Student: The target is an ArnR1-like winged helix-turn-helix domain-containing protein from Methanosarcinales, possibly just one domain of it: MRDLIITSNRNYNGDILRKDRSRWEIVQDLLKVTKEEKKVKKTRIMQGAYLDWRNFQRYFVFLLEEGLIENCDSNCYEITKRGEELIRRLDQVDEILNRKV

The starting binder is an antibody Fv: VH: EVKLVESGGGLVKPGGSLKLSCAASGFKSDVQHTSWVRQTADKRLEWVASINFRDRSLYSGSVKGRFTISRDIARNILYLQMSSLRSEDTAMYYCARRAPVIGGLVYWGQGTLVTVSA VL: DVVVTQTPLSLPVSLGDQASISCRSSQSLVDDDGDTYLEWYLQKPGQSPKLLIYKVSERFSGVPDRFSGSGSGTDFTLKISRVEAEDLGVYYCFQTLFHPPTFGGGTKLEIK

The predicted pose of the binder on its target:
């Protein structure tokens, strides 16, 4: 069962002053880490995006099921053409909405 | 020539503040994670804080709420703003970066000394 | 936090001896995919730490083959087959699977 998770990336040690990432910011971060690392291990994708395991796992399943990333050789992942297209479109949305990147 | 150079250390009283800088040169525009790591007089090493290429940051529990990591991308400088300093914060502060693929902390600066003493 | 314990704390050796340093983690350092997240660093006197070994056993570029890392799960070993004068300093293991990443307490290698 696929879940779209509401983003709540609060730091456990009480750093609630940090702004939480939106779900699309998390997708963007994960895709960019996967693109830049090329043939990257699952744990390194999680760590590169600074996500905890529970949040990461739900997004990771989403990325695979939507064909945004795919398995390469054993235990590695790489971005698909569909994933790269989503990065481009999310960057365009960021430009319009946030004007900060 | 990859190089990291820390600065801004010094002597400060408990409760005081300091801002450390780490100037980086020779790095390509890669996905790399930069950290502050400190070493106390007994030679123990402690990870302090990290920042990623998306400006997401993480802190050790010992400094959370007191230290802020940040960077100036255009100048290629990493900062550590330290506040509410305590005697246990006395250490040599290193900046260090992970290398892609390897994942280990391959690049280290020479360190800058912070002494917190009454 | 994951505690990483090094033994011995001090290791005096003669040149040419074999040295062995132990690192024990309070939790397994193996991820879901079977990769292990244990690194070794050497800090020579007056220098910053330097990466020696990553992923338990992979020597970093320029590290002599007299250095070898081994182990699995929670128990890890760094061996130096023939200690040379430039090997002296403090050795650290470092786990990077769990947040926060944590160093061992260090092992000082001293030449007699």
């Amino acid at each position: 069962m696929r879940d779209l998770i509401i983003t709540s990336n609060r730091n456990y040690n009480g750093d609630i002053l940090r702004k939480d990432r939106s779900r699309w910011e998390i997708v963007q971060d994960l895709l960019k880490v996967t693109k830049e690392e090329k043939k990257v291990k699952k744990t390194r994708i999680m760590q590169g995006a600074y996500l905890d395991w529970r949040n990461f796992q739900r997004y990771f399943v989403f990325l695979l099921e939507e064909g945004l990333i795919e398995n390469c050789d054993s235990n590695c992942y790489e971005i698909t053409k569909r994933g790269e297209e989503l990065i481009r479109r999310l960057d365009q949305v960021d430009e319009i909405l946030n004007r900060k990147v | 020539e990859v190089k990291l150079v820390e600065s801004g250390g010094g002597l400060v009283k408990p409760g005081g503040s300091l801002k450390l800088s780490c100037a980086a040169s020779g790095f390509k525009s890669d996905v790399q994670h930069t950290s502050w790591v400190r070493q106390t007089a007994d030679k123990r090493l402690e990870w302090v804080a990290s920042i990623n290429f998306r400006d997401r940051s993480l802190y050790s529990g010992s400094v959370k709420g007191r230290f802020t990591i940040s960077r100036d991308i255009a100048r290629n400088i990493l900062y550590l703003q330290m506040s509410s300093l305590r005697s246990e914060d006395t250490a040599m502060y290193y900046c260090a970066r992970r290398a892609p693929v390897i994942g280990g902390l391959v690049y280290w600066g020479q360190g800058t000394l912070v002494t917190v003493s009454a | 936090d994951v505690v990483v314990t090094q033994t011995p704390l001090s290791l005096p050796v003669s040149l040419g001896d074999q040295a062995s340093i132990s690192c024990r983690s309070s939790q397994s350092l193996v991820d879901d995919d079977g990769d292990t997240y244990l690194e070794w660093y050497l800090q020579k006197p007056g220098q910053s730490p330097k990466l020696l070994i990553y992923k338990v056993s992979e020597r970093f570029s320029g590290v002599p083959d007299r250095f070898s890392g081994s182990g699995s799960g929670t128990d890890f070993t760094l061996k130096i087959s023939r200690v040379e004068a430039e090997d002296l300093g403090v050795y650290y293991c470092f786990q990077t699977l769990f947040h926060p990443p944590t160093f061992g307490g260090g092992t000082k290698l001293e030449i007699k």

How does it sit?

Tutor: All structures and binding outcomes here are computed, and none has been measured. Numbering runs sequentially along each chain. Heavy-chain CDR-H2 lies against target Y50 and the helix carrying D29, K32 and V33. Light-chain CDR-L1 meets target K41, T43 and R44, while CDR-L3 reaches Q47.

Student: What happens with heavy-chain Y59->T and light-chain L97->S?

Tutor: Y59, in CDR-H2, has no stable contact, and L97, in CDR-L3, grazes target T43 and Q47. The variant is predicted to impair binding severely. No reliable pose emerges, which such faint contacts do not explain.

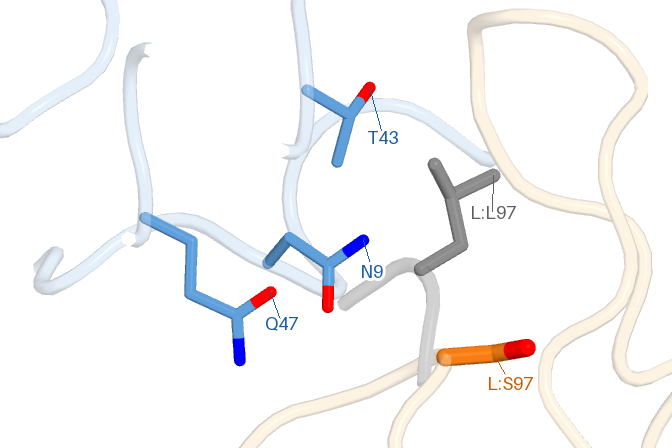
Light-chain L97->S near target T43 and Q47, with the old side chain gray, the new one orange and target residues blue. Dashes in these pictures mark polar contacts in a single prediction; the text counts only contacts that most of the models share.

Student: And heavy-chain S50->I and F53->Y with light-chain Y37->G?

Tutor: In CDR-H2, S50 brushes target Y50 and F53 rests on target K32 and V33. Y37, in CDR-L1, lies against target T43 and R44. This comes out far behind in the prediction, with its placement uncertain. Losing the light-chain ring may contribute.

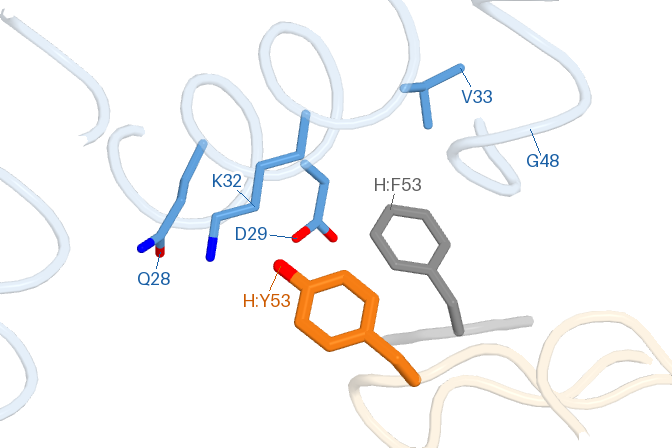
Heavy-chain F53->Y, laid onto the earlier pose, near target D29, K32 and V33.

Student: What about heavy-chain I51->F and light-chain D31->Q?

Tutor: The backbone of I51, in CDR-H2, hydrogen-bonds to target Y50, and D31, in CDR-L1, bonds to target T43. The pair is computed to be strongly unfavorable. Without a dependable pose, I can only suggest that larger side chains disturb these loops.

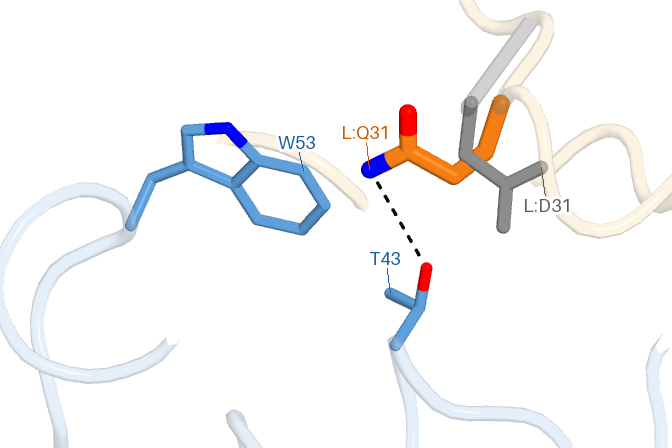
Light-chain D31->Q near target T43 and W53.

Student: Suppose heavy-chain S50->I comes with R56->S?

Tutor: S50 only skims target Y50. R56, in CDR-H2, touches target R21 and Y50 and forms a salt bridge with D29. The variant comes out behind in the prediction, with no trustworthy pose. Serine may be too short to cover that patch.

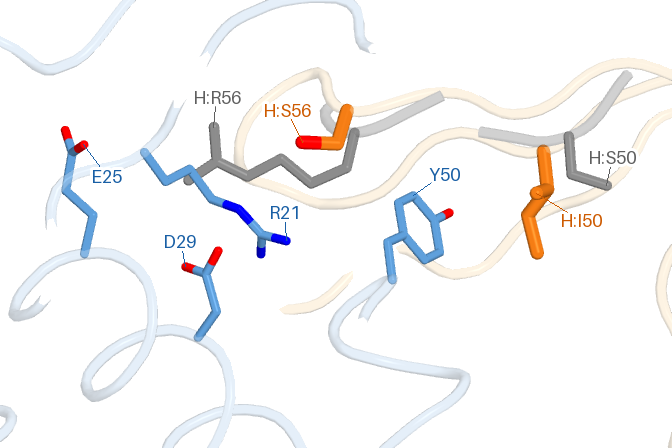
Heavy-chain R56->S and S50->I near target R21, D29 and Y50.

Student: How about heavy-chain R56->F and G103->A?

Tutor: R56 has that salt bridge, though it also sits near the like charge of target R21. G103, in CDR-H3, grazes target R44. These replacements are predicted to impair binding greatly. The pose is unresolved, but phenylalanine may suit such polar surroundings poorly.

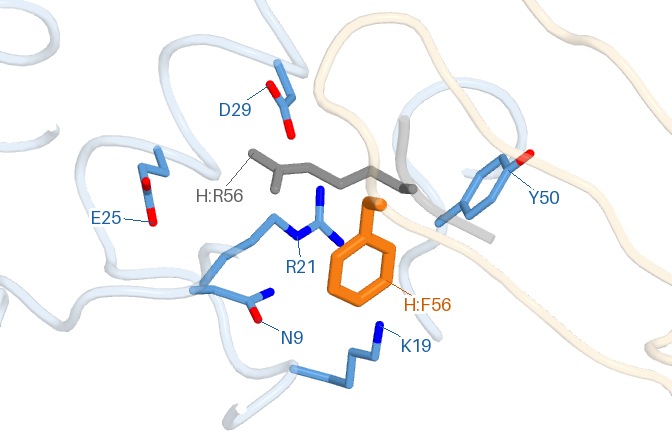
Heavy-chain R56->F near target R21, E25, D29 and Y50.

Student: And heavy-chain S50->Y with G103->F?

Tutor: The old residues lightly touch target Y50 and R44, respectively. The result is computed to be highly unfavorable, and no convincing pose forms. Rings could crowd sites that held tiny residues.

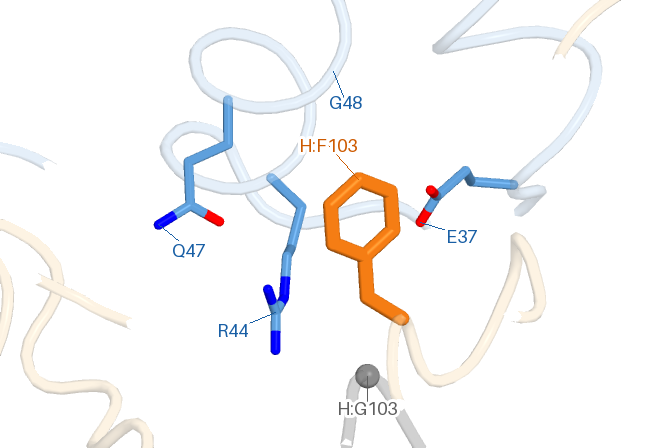
Heavy-chain G103->F near target E37, R44 and Q47.

Student: What of heavy-chain F53->W and light-chain Y37->S?

Tutor: F53 leans on target K32 and V33, and Y37 on target T43 and R44. The variant falls far behind in the prediction, without a credible placement. Added bulk at the helix or the missing tyrosine could be responsible.

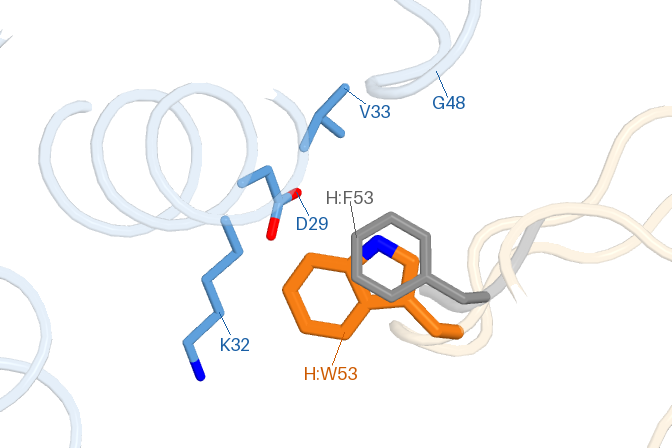
Heavy-chain F53->W near target D29, K32 and V33.

Student: How do heavy-chain F53->V and light-chain E39->D fare?

Tutor: F53 covers target K32 and V33, while E39, in CDR-L1, brushes target R44. Together they are predicted to improve binding, giving the best design so far. V53 keeps those partners and adds target E36, whereas D39 has no stable contact. The pose shifts, heavy-chain H33 bonds to target Y50, and heavy-chain R98 pairs with target E37. That resettling may explain the gain.

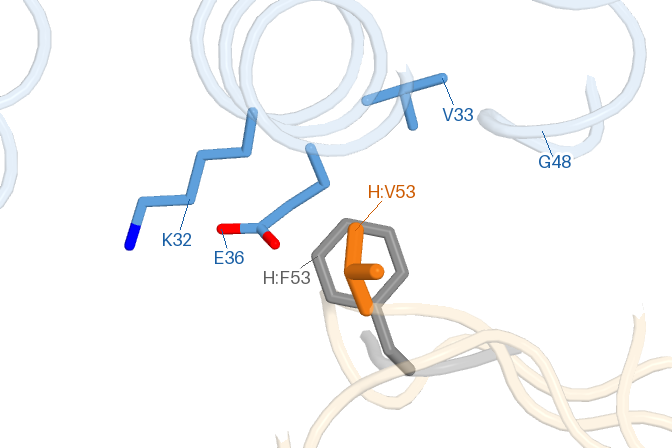
Heavy-chain F53->V near target K32, V33 and E36.

Student: Building on that, what about heavy-chain Y59->T and light-chain P100->L?

Tutor: Y59 now grazes target D15, and P100, in CDR-L3, has no steady partner. This comes out ahead in the prediction and is kept. T59 makes no lasting contact, but L100 touches target N13 and I16 and bonds to N13 through its backbone. In the shifted pose, light-chain L97 and F98 reach target Y12, so broader CDR-L3 contact may be what helps.

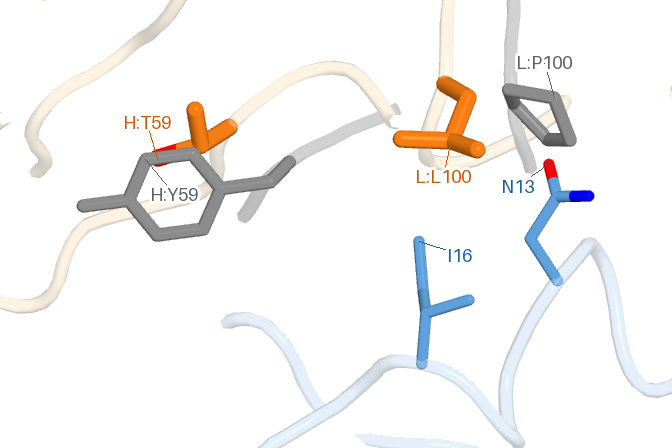
Light-chain P100->L and heavy-chain Y59->T, with target N13 and I16.

Student: And heavy-chain R56->Q with light-chain D39->E?

Tutor: R56 still meets target R21, D29 and Y50, and D39 has no regular contact. The pair is computed to be unfavorable against the best design so far. Q56 bonds to target R21 but gives up the salt bridge, and E39 skims target R44. Heavy-chain H33 and N52 lose their bonds to target Y50 and G48, perhaps outweighing the gains in this pose.

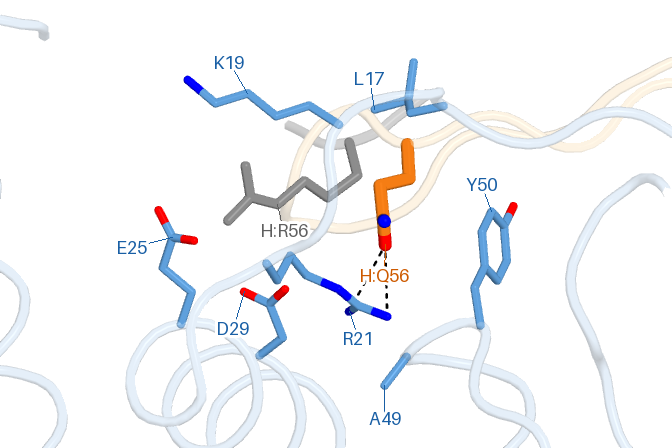
Heavy-chain R56->Q near target R21, D29 and Y50.

Student: What do heavy-chain H33->L and light-chain L97->V do?

Tutor: H33, in CDR-H1, lies against target Y50 and hydrogen-bonds to it. L97 touches target Y12, and its backbone bonds to Q47. The variant is predicted to impair binding. V97 keeps only the backbone bond, and L33 loses steady contact. Leucine's side chain cannot hydrogen-bond, which may matter here.

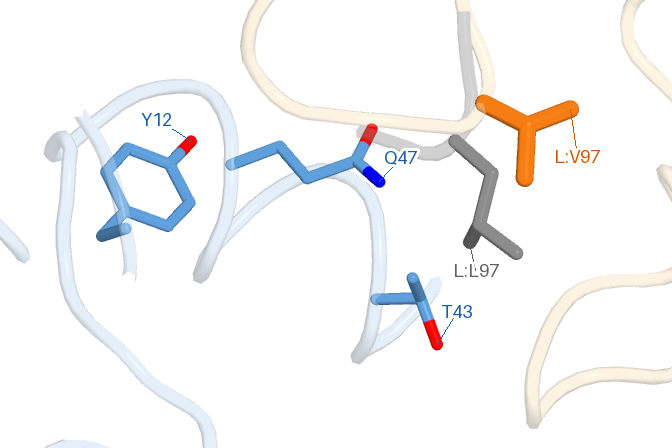
Light-chain L97->V near target Y12, T43 and Q47.

Student: How about light-chain L97->S and H99->M?

Tutor: L97 has those same partners. H99, in CDR-L3, touches target Y12, N13, L17, Q47 and Y50, with hydrogen bonds to Y12, N13 and L51. The variant comes out ahead in the prediction and is carried forward. S97 retains the bond to target Q47, while M99 rests only on target Y50. Local contacts thin out, so the benefit may lie in the shifted pose, where light-chain D33 bonds to the backbone of target K42 and T43, and heavy-chain V101 to that of target E37.

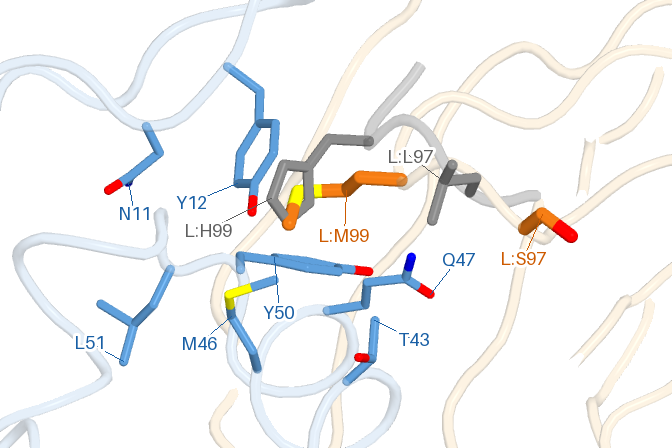
Light-chain H99->M and L97->S near target Y12, Q47 and Y50.

Student: And heavy-chain V53->L with light-chain M99->Y?

Tutor: V53 contacts target K32, V33 and E36, and M99 contacts target Y50. This is computed to be very unfavorable. L53 moves toward target D29, keeping K32, and Y99 bonds to target N9, M46 and L51. Despite those bonds, heavy-chain R54 loses its packing on target Q28, D29 and K32, a possible cost of the rearrangement.

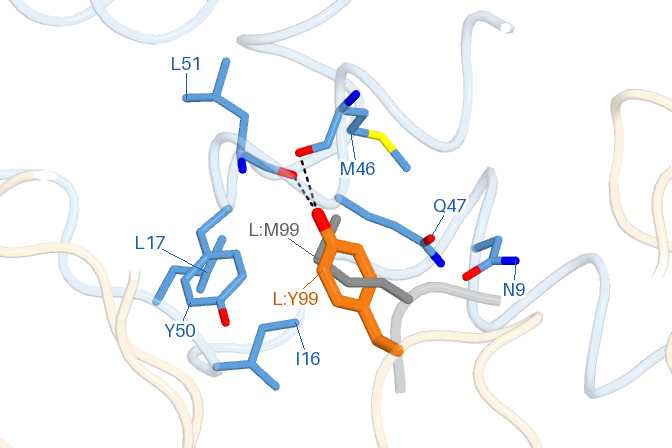
Light-chain M99->Y near target N9, M46, Q47 and L51.

Student: What about heavy-chain V53->F, R56->Q and L58->A?

Tutor: V53 sits on the target helix, R56 meets target R21, D29 and Y50, and L58, also in CDR-H2, touches target Y50. The combination is predicted to improve binding and becomes the best design so far. F53 and A58 make only light contact. Q56 lies against target R18, R21 and Y50, bonding to R21 and the K19 backbone. Removing repulsion from target R21 may help, but R56->Q also appeared in a variant that fell behind, so its value probably depends on the accompanying residues.

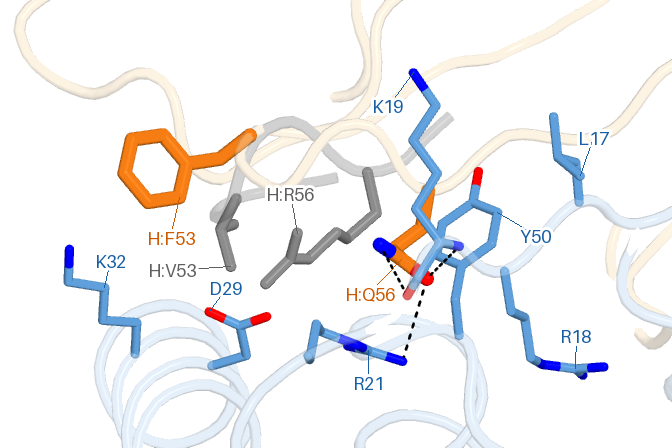
Heavy-chain R56->Q and V53->F near target R18, K19, R21, K32 and Y50.

Student: Then heavy-chain S57->G and R98->T with light-chain S97->T?

Tutor: S57, in CDR-H2, pairs backbones with target L17. R98, in CDR-H3, forms a salt bridge with target E37, near the like-charged R44. The S97 backbone bonds to target Q47. The variant lands far behind in the prediction. Both backbone links survive, but T98 has no stable contact. The lost salt bridge is a plausible cause, as is glycine loosening the loop.

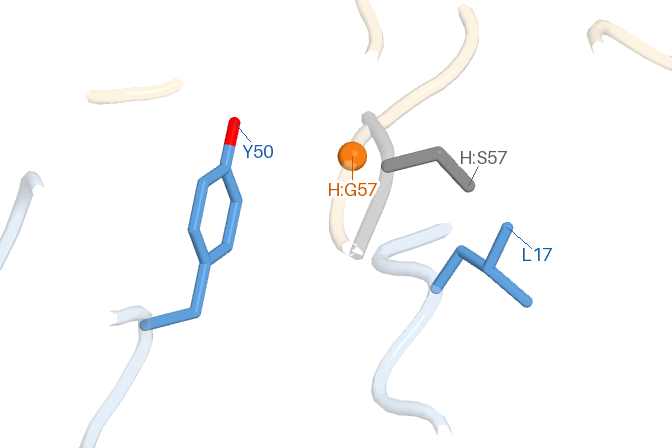
Heavy-chain S57->G near target L17 and Y50.

Student: And heavy-chain Q32->K with S57->E?

Tutor: Q32, in CDR-H1, hydrogen-bonds to target E36, and S57 has its backbone link to target L17. The pair is computed to be favorable and is retained. K32 has no steady partner. E57 keeps the link, packs against target L17 and K19, and forms a salt bridge with K19. That charge match may drive the gain, though heavy-chain H33 also regains its bond to target Y50.

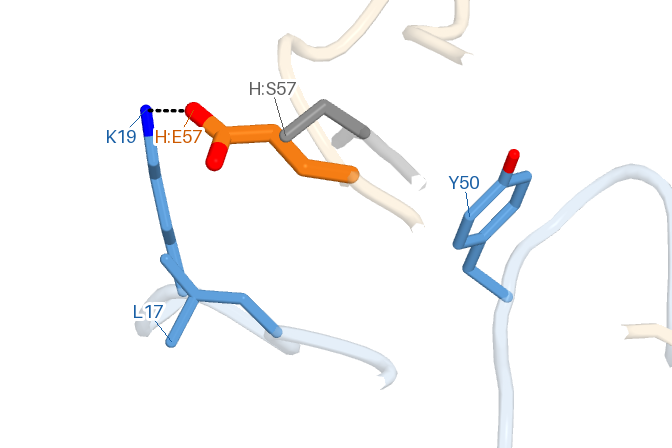
Heavy-chain S57->E near target L17, K19 and Y50.

Student: Which design is best overall?

Tutor: That last variant, which has a confidently modelled interface and comes out far ahead of the start in the prediction: VH: EVKLVESGGGLVKPGGSLKLSCAASGFKSDVKHTSWVRQTADKRLEWVASINFRDQEATSGSVKGRFTISRDIARNILYLQMSSLRSEDTAMYYCARRAPVIGGLVYWGQGTLVTVSA VL: DVVVTQTPLSLPVSLGDQASISCRSSQSLVDDDGDTYLDWYLQKPGQSPKLLIYKVSERFSGVPDRFSGSGSGTDFTLKISRVEAEDLGVYYCFQTSFMLPTFGGGTKLEIK

It carries heavy-chain Q32->K, R56->Q, S57->E, L58->A and Y59->T, plus light-chain E39->D, L97->S, H99->M and P100->L.

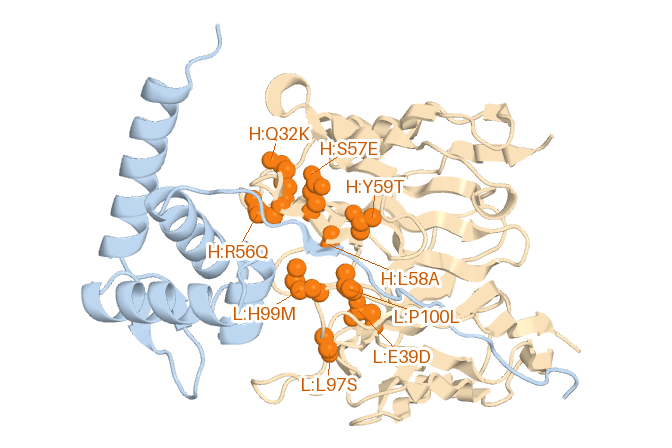
The final complex, with the target pale blue, the binder pale orange and side chains that differ from the start as orange spheres.

Student: So what does this target want from a binder?

Tutor: Replacements always came in groups, so individual credit is uncertain. The predictions favor surrounding target Y50 with heavy-chain H33, N52 and Q56 and a flexible, nonpolar light-chain M99. They favor complementary charges: heavy-chain R54 against target E25 and D29, heavy-chain R98 against target E37, heavy-chain E57 against target K19, and light-chain D35 against target K41. Heavy-chain 53 accepts valine or phenylalanine, depending on context. Backbone bonds from heavy-chain 57 and 59 to target L17 and D15, and from light-chain 97 to target Q47, round out the interface.

The predictions disfavor variants that enlarge heavy-chain S50 or G103, remove the light-chain Y37 ring, put tyrosine at light-chain 99, or give up heavy-chain H33 or R98. Yet heavy-chain Y59->T and light-chain L97->S fall behind together at the start and both end up in the best design, so judge each replacement in its surroundings.